# A nanobody interface on an Actinomycetota transcriptional repressor

A loop cysteine, touched by all three CDRs of the starting nanobody, marked the binding site on this target, a transcriptional repressor from Actinomycetota. Every structure and outcome here came from a computer prediction, and none was measured in a lab.

Target sequence: MTTGSRGPEKRRNSSRRNLILEHLQGVDRFLSSQEIHKQMKSRGESLGLATVYRQLEILVDEGHLDSIVSPQGEKLFRHCGVDESHHHHIICRKCGMTRQIEISEVEEMAELAAKRYKFTEVTHNLEIFGLCEKCS

Starting nanobody: QVQLQESGGGLVQPGGSLRLSCAASGSIDSFASIGWYRQDPGKGRELVALIYIDGNTQYAGSVKGRFTISRDNAKNTVYLEMSSLKPEDTAVYYCNAVRDVFKPEETGFWGQGTQVTVSS

A model of the two together, with the target as the first chain:
């Protein structure tokens, strides 16, 4: 939930977040902010790219979206469900097709490294990029 | 560069049907997504329907159940079957194809548009 004014700007931001969230719930893949912006243009009100990006970041902070960085540095977004905490993905770098993967060995490796080198509060990220069967 | 040519627009009465075609000058197998957008004068382009290379489709809420997008790789053509047309479907319809959905501006192509007019 954003805080701030109770006026027209707060109402517009809530509506904008809801529109973006609803859109991404219907697209089950990682997409760049530019593609999301293109897909979300409307006949009535058109959101600017900067606005779309700000709302995407808010939705990530609120736990509604996953955000990752592509090998080329683009920030990518995908809807995550309430049951999808701390997941890894394999992602097509052309069409964004995404599958969630569970690799317990990665979790074990992170724990062993933390113990071996005496680190606490460790985190890790693993995303695998490639080409899906159709984009190969 | 790939060129996209739309056809099939026209004047139709409410409740009628039209089929739009988007013919590509090259293979459509190379595109990650191809879709249809529509635009009223002075407004932005609204997504209507999108088909990804893996076959998954996406529709605007206002057209779901009435429009169907499909592709024919042998003819390098994507179709939009429109039924139960309403006056609010009146617009110029544009075909858009993107090779890489992470970089739509650098890898995207647009057609010139075809007019659909729904009036009694």
């Amino acid at each position: 939930m954003t805080t701030g004014s109770r006026g027209p700007e707060k109402r517009r931001n809530s509506s904008r977040r809801n529109l973006i969230l609803e859109h991404l719930q219907g697209v089950d893949r990682f997409l760049s902010s530019q593609e999301i912006h293109k897909q979300m243009k409307s006949r009535g009100e058109s959101l600017g790219l900067a606005t779309v990006y700000r709302q995407l970041e808010i939705l990530v902070d609120e736990g509604h979206l996953d955000s990752i960085v592509s090998p080329q540095g683009e920030k990518l977004f995908r809807h995550c469900g309430v049951d999808e905490s701390h997941h890894h993905h394999i992602i097509c770098r052309k069409c964004g097709m995404t599958r969630q993967i569970e690799i317990s060995e990665v979790e074990e490796m992170a724990e062993l490294a933390a113990k071996r080198y005496k680190f606490t509060e460790v985190t890790h990220n693993l995303e695998i990029f490639g080409l899906c069967e159709k984009c190969s | 560069q790939v060129q996209l040519q739309e056809s099939g627009g026209g004047l139709v009465q409410p409740g009628g049907s039209l089929r739009l075609s988007c013919a590509a000058s090259g293979s459509i197998d190379s595109f990650a997504s191809i879709g249809w957008y529509r635009q009223d004068p002075g407004k932005g382009r609204e997504l209507v329907a999108l088909i990804y290379i893996d076959g998954n489709t996406q529709y605007a809420g206002s057209v779901k159940g009435r429009f169907t997008i499909s592709r024919d790789n042998a003819k390098n053509t994507v179709y939009l079957e429109m039924s139960s047309l309403k006056p609010e479907d009146t617009a110029v319809y544009y075909c858009n194809a993107v090779r890489d959905v992470f970089k739509p501006e650098e890898t995207g192509f647009w057609g010139q548009g075809t007019q659909v007019t729904v009036s009694s």

Numbering is sequential along each chain, with no antibody scheme. Besides that cysteine, target Cys95, binder CDR2 met target Val27 and Arg29, CDR3 reached target Leu31, Glu74 and Phe129, and the framework lay along target Lys38, Gln39 and Arg43. Each mutant was made from, and compared with, the best design so far, called the working design.

## The CDR3 edge and the CDR2 face

Replacing binder Lys103 with Arg made the nanobody bind better in the prediction. This CDR3 lysine had rested against target Gln72 and formed a salt bridge with target Glu74, whereas the arginine simply lay against Glu74. Its broad, charged head may have suited that acidic spot, but the contacts did not explain the gain. Arg103 was carried forward.

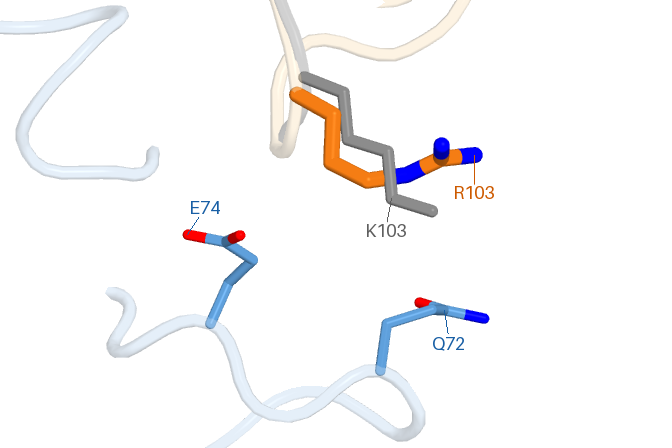
Binder Lys103 to Arg beside target Gln72 and Glu74, with the old side chain gray, the new one orange and target residues blue. Each close-up shows one of several predicted models, with close polar atoms joined by dashes; the text goes by what most predictions agree on, which may be fewer bonds.

The mutant with binder Ser33 to Ala and Tyr52 to Phe gained predicted affinity. In CDR1, Ala33 gave up a faint touch on target Glu35. In CDR2, Phe52 lost the tyrosine's hydrogen bond to target Gln39, stayed against Arg29 and added Val27, while binder Gln58 reached target Gly26. A nonpolar ring plausibly suited the valine, though neither replacement was tested alone. Both entered the working design.

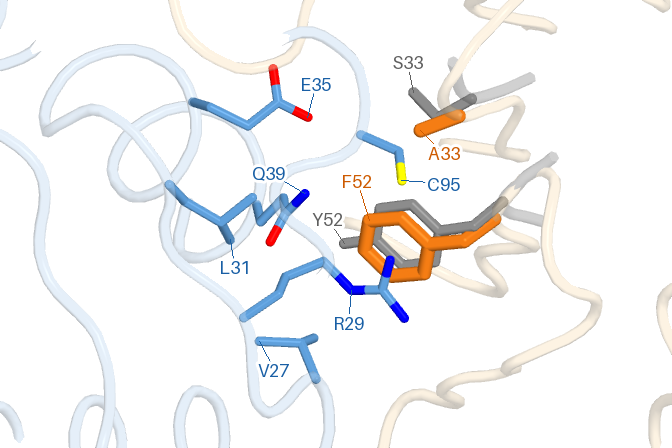
Binder Tyr52 to Phe and Ser33 to Ala, with target Val27, Arg29, Glu35 and Gln39.

For binder Phe52 to Tyr with Asp54 to Glu, the predicted binding outcome was a loss. Tyr52 recovered its hydrogen bond to target Gln39 but left Val27, and binder Gln58 left target Gly26. The longer Glu54 kept the salt bridge to target Arg29 and reached Met97. The new contacts apparently did not repay those lost.

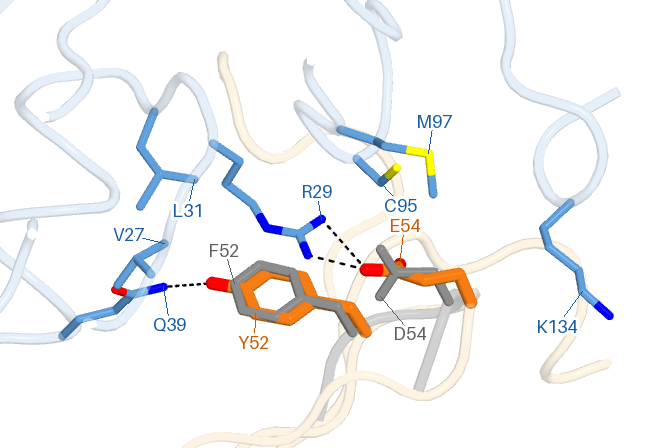
Binder Phe52 to Tyr and Asp54 to Glu, with target Val27, Arg29, Gln39 and Met97.

Next came binder Phe52 to Ile with Gln58 to Ser, which hurt predicted binding badly. The mutant could not be placed reliably on the target. Both original CDR2 side chains had covered target Val27, so shrinking them together may have left that patch bare.

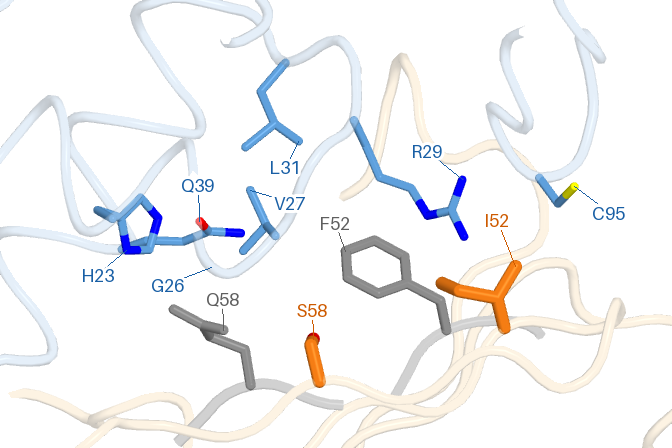
Binder Phe52 to Ile and Gln58 to Ser, with target Gly26, Val27 and Arg29.

## CDR3 and its neighbors

Swapped into the working design, Asn96 to Trp and Arg103 to Val severely impaired modelled binding and left the complex uncertain. Binder Asn96 had hydrogen-bonded to target Lys38, and binder Arg103 had met target Glu74. A bulky indole and a short hydrocarbon were probably poor partners for those charged residues, though their effects could not be separated.

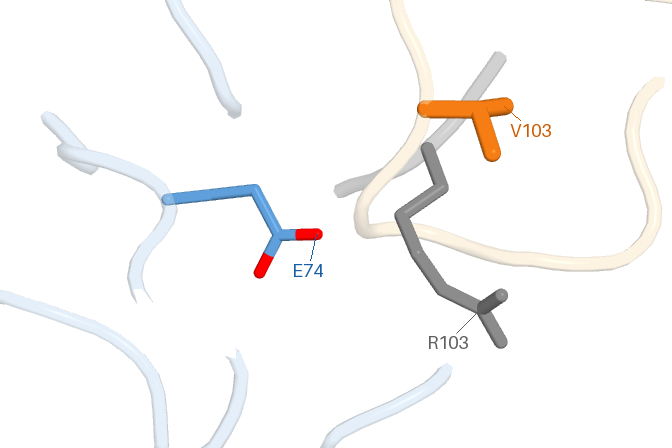
Binder Arg103 to Val, laid onto the earlier design's pose beside target Glu74.

The mutant with binder Val98 to His and Phe102 to Tyr was expected to bind far less strongly, and gave no dependable structure. Val98 had only grazed target Glu35 and Lys38, but Phe102 had nestled among target Phe30, Ser70, Leu76, Arg93, Gly96 and Phe129. That partly hydrophobic pocket may have had no room for a hydroxyl, or the histidine may have crowded its neighbors.

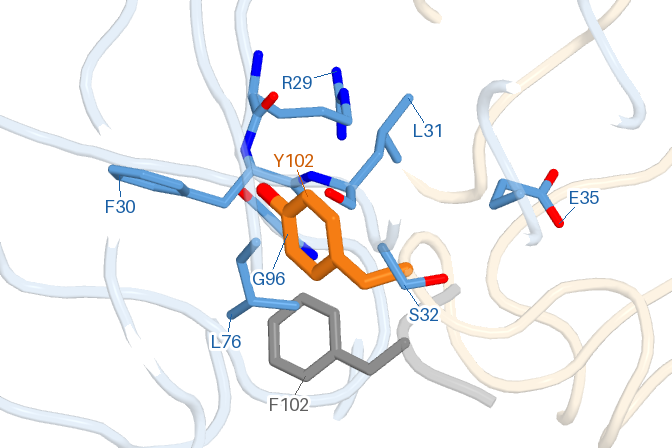
Binder Phe102 to Tyr, laid onto the earlier design's pose among target Phe30, Ser32, Leu76 and Gly96.

Binder Leu50 to Met with Asp100 to Gln made predicted binding much worse. Leu50, in CDR2, had leaned on target Gln39, while Asp100 had skimmed target Arg93 and Lys94. Both new side chains were longer and more flexible, but without a trustworthy model of the complex the cause stayed unclear.

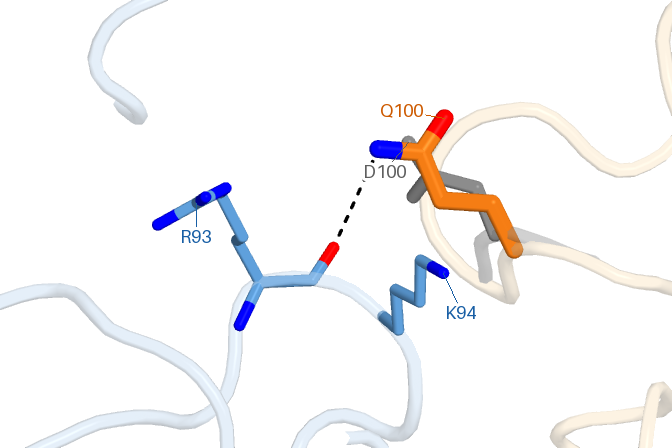
Binder Asp100 to Gln near target Arg93 and Lys94.

The mutant with binder Phe52 to Asp and Val98 to Met lost much of its computed affinity, and its position on the target was unresolved. Aspartate could in principle pair with target Arg29, but it offered none of the ring's nonpolar surface for target Val27. Methionine also added length where the valine had brushed target Glu35 and Lys38. Either could have contributed.

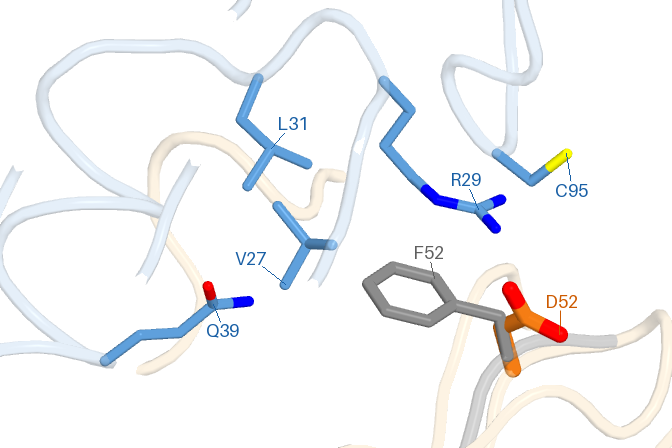
Binder Phe52 to Asp, laid onto the earlier design's pose near target Val27 and Arg29.

## The CDR2 turn and the target cysteines

For binder Ile53 to Trp with Arg99 to Gln, the predicted outcome was a large loss of binding, with no reliable arrangement of the chains. Ile53 had fitted against target Cys95, Lys134 and Cys135, where tryptophan may have been too large. The CDR3 replacement also removed a charge from a residue that had lightly touched target Lys94.

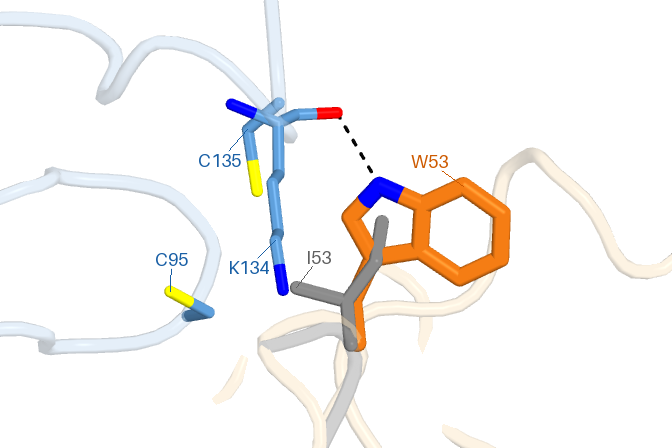
Binder Ile53 to Trp beside target Cys95, Lys134 and Cys135.

Binder Ile53 to Pro and Asn56 to Ser followed, and together they hurt predicted binding. Pro53 retained both target cysteines but lost Lys134. Ser56 hydrogen-bonded to target Arg29, in place of the asparagine's faint contacts with Gly26, Val27 and Arg29. The new bond apparently could not offset the reduced coverage, or perhaps proline's constraint on the backbone.

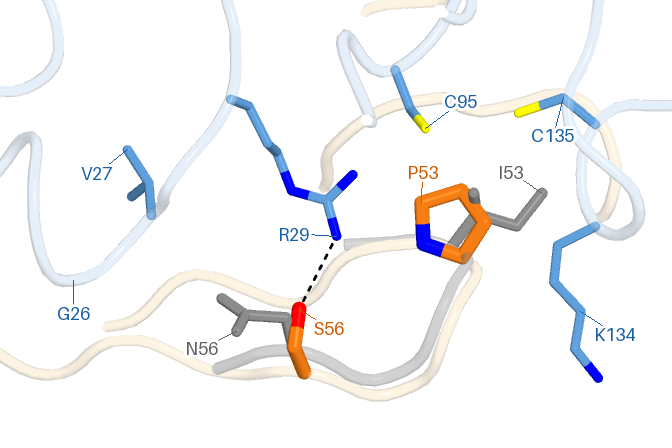
Binder Ile53 to Pro and Asn56 to Ser, with target Arg29, Cys95, Lys134 and Cys135.

Introduced alone into the working design, Asn56 to Ala impaired modelled binding. The alanine still brushed target Arg29 but no longer reached Gly26 or Val27. This suggested that the asparagine mattered despite its light contacts, through either its reach or its effect on the shape of the turn.

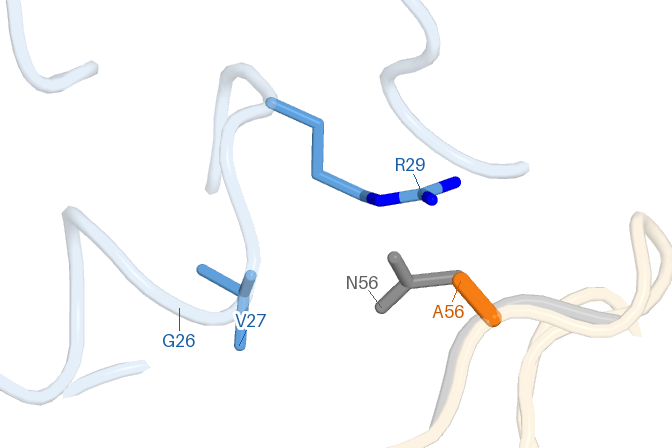
Binder Asn56 to Ala near target Gly26, Val27 and Arg29.

The mutant with binder Ile53 to Thr and Gln58 to Glu was predicted to bind much less strongly, and yielded no convincing complex. Threonine brought a hydroxyl to the position facing the target cysteines, and glutamate brought a charge to the one facing target Gly26 and Val27. Added polarity may have been costly at either patch.

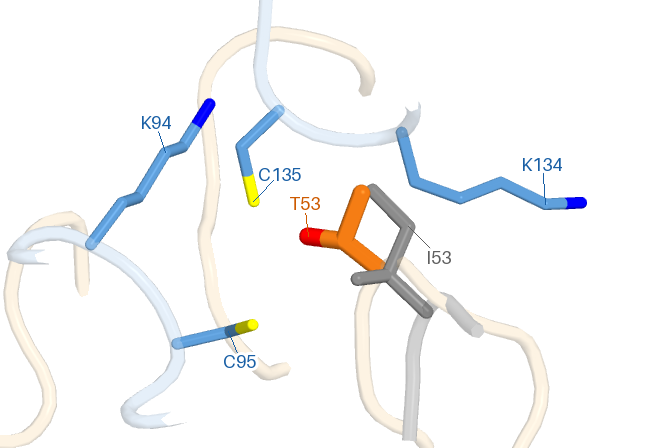
Binder Ile53 to Thr beside target Lys94, Cys95, Lys134 and Cys135.

## Around the target's Arg29 and Lys94 loops

Binder Phe52 to Trp with Val101 to Leu made computed binding far worse. Trp52 kept target Val27 and Arg29 and added Leu31. Leu101 kept target Cys95 and the backbone bond to Lys94, but traded Leu31 for Glu35. Binder residues 101 and 102 both lost their backbone hydrogen bonds to target Ser32, and binder Ala32 and Gln58 also shed contacts. The extra bulk may have unseated CDR3, outweighing new contacts from binder Ser30 to target Lys94 and binder Phe102 to target Ile91.

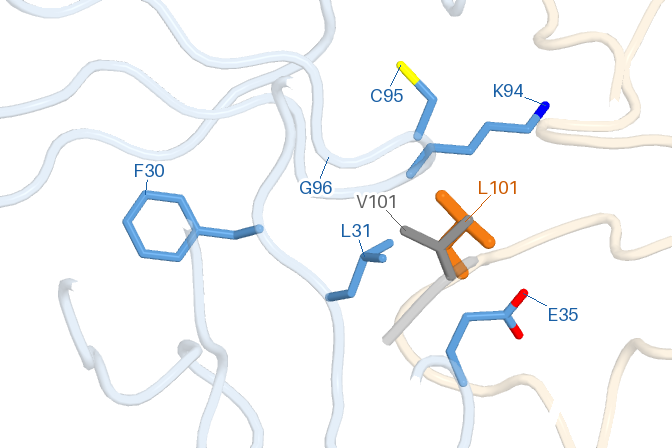
Binder Val101 to Leu among target Leu31, Glu35, Lys94 and Cys95.

The mutant with binder Asn56 to Gly and Arg103 to Lys lost a great deal of predicted affinity. Gly56 only grazed target Arg29, and Lys103 left target Glu74 for a faint touch on Gln72. Elsewhere the binder gained contacts with target Gln39 and Met97 and lost some with Lys94 and Arg43, suggesting a wider shift. The result agreed with the single replacements, which had favored Asn56 and Arg103.

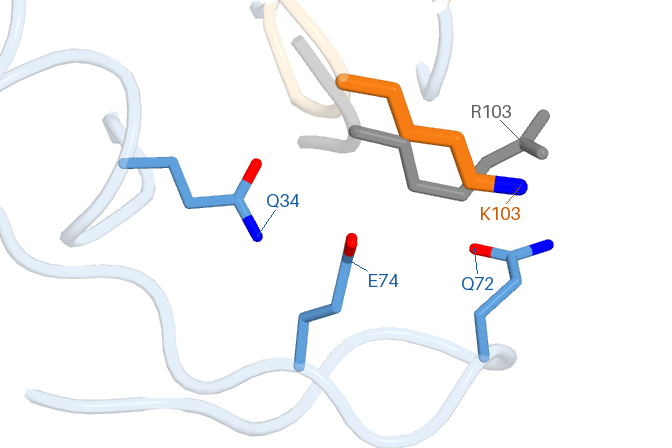
Binder Arg103 to Lys near target Gln34, Gln72 and Glu74.

For binder Asp100 to Asn with Glu105 to Thr, the predicted binding outcome was a gain. Asp100 had merely skimmed target Arg93 and Lys94, whereas Asn100 hydrogen-bonded to the Arg93 backbone, plausibly because an amide can donate a hydrogen bond and a carboxylate cannot. Thr105 brushed target Gln34, where the glutamate had had no lasting partner. Binder Glu46 lost its salt bridge to target Arg43. Both CDR3 replacements joined the working design, their separate contributions unknown.

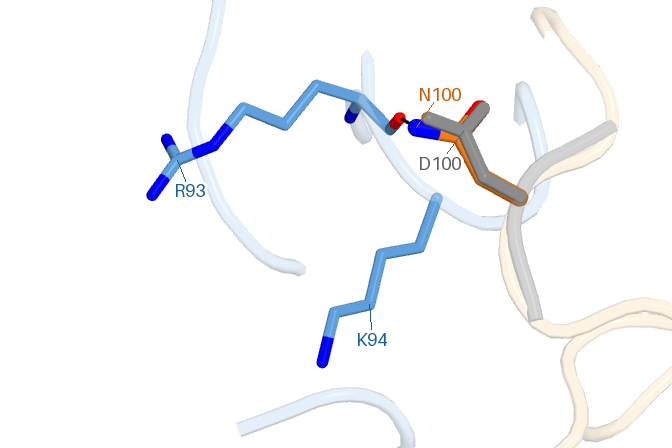
Binder Asp100 to Asn beside target Arg93 and Lys94.

Binder Asp29 to Trp was then paired with Phe52 to Arg, which sharply hurt predicted binding and left the binding mode undefined. Binder Asp29, in CDR1, had made no stable contact, so the tryptophan's effect was hard to judge. Arginine at binder position 52 may have been repelled by target Arg29 and poorly matched to target Val27.

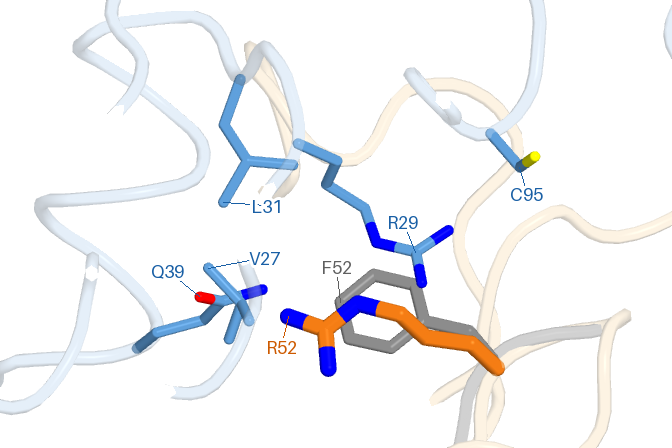
Binder Phe52 to Arg, laid onto the earlier design's pose near target Val27 and Arg29.

Placed in the working design, Asp54 to Pro and Val98 to Thr greatly impaired modelled binding, and no credible complex emerged. Proline could not supply the aspartate's salt bridge to target Arg29 and may have distorted CDR2. The threonine, at a position near target Glu35 and Lys38, could also have contributed.

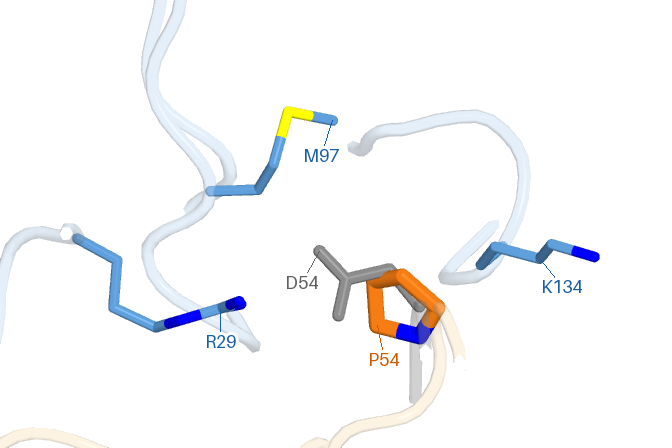
Binder Asp54 to Pro, laid onto the earlier design's pose near target Arg29, Met97 and Lys134.

The mutant with binder Ala32 to Ser and Val98 to Thr was expected to bind far less strongly, and its placement was uncertain. Ala32, in CDR1, had sat against target Lys94 and Cys95, while Val98 had scarcely met target Glu35 and Lys38. Each replacement put a hydroxyl at a nonpolar position, but the contacts did not account for so large a loss.

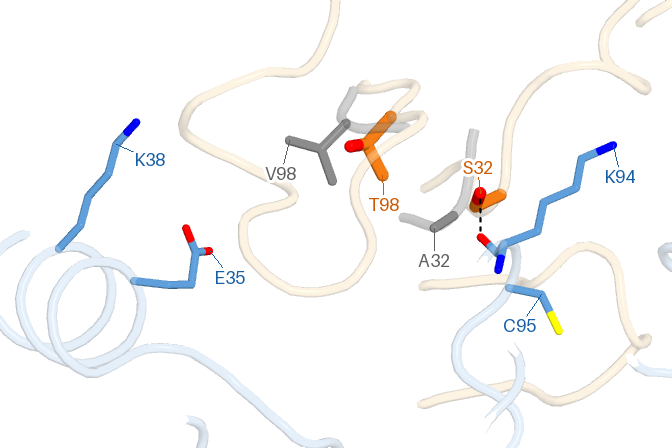
Binder Ala32 to Ser and Val98 to Thr, with target Glu35, Lys38, Lys94 and Cys95.

## The whole interface

The best design overall carried Ser33 to Ala, Tyr52 to Phe, Asp100 to Asn, Lys103 to Arg and Glu105 to Thr. It was predicted to bind far better than the starting nanobody, and its interface was modelled with confidence.

Final nanobody: QVQLQESGGGLVQPGGSLRLSCAASGSIDSFAAIGWYRQDPGKGRELVALIFIDGNTQYAGSVKGRFTISRDNAKNTVYLEMSSLKPEDTAVYYCNAVRNVFRPTETGFWGQGTQVTVSS

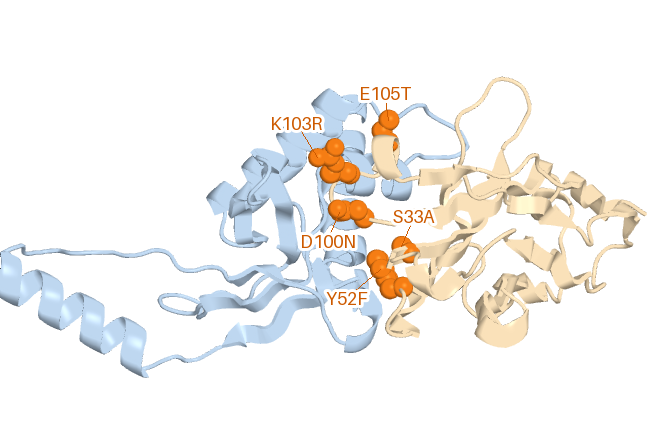
The final complex, with the target pale blue, the binder pale orange and side chains that differ from the start as orange spheres.

In binder CDR3, the predictions favored a compact Val101 against target Leu31 and Cys95, and Phe102 in the pocket lined by target Phe30, Leu76 and Phe129, both with backbone hydrogen bonds to target Ser32. Around them they favored amides at binder positions 96 and 100, for target Lys38 and the Arg93 backbone, and Arg103, which formed a salt bridge with target Glu74 in the final model.

In binder CDR2, they favored a plain aromatic ring at 52 for target Val27 and Arg29, a medium hydrophobic side chain at 53 for the cysteines, and an acid at 54 for Arg29. Binder Asn56 was preferred at the edge, and Gln58 covered target His23, Gly26 and Val27. Binder Ala32 stayed against the cysteine loop. The framework contacts, including binder Tyr37 and Trp110 on target Lys38 and binder Asp40 with target Arg43, were never tested by replacement.

The predictions disfavored shrinking binder Asn56, as well as mutants with extra bulk at 53, 96 or 101, a charge or a change of size at 52, a hydroxyl at 32 or 102, or any tested replacement of Val98. Only positions 56 and 103 were changed alone, so the other preferences remained inferences from paired replacements.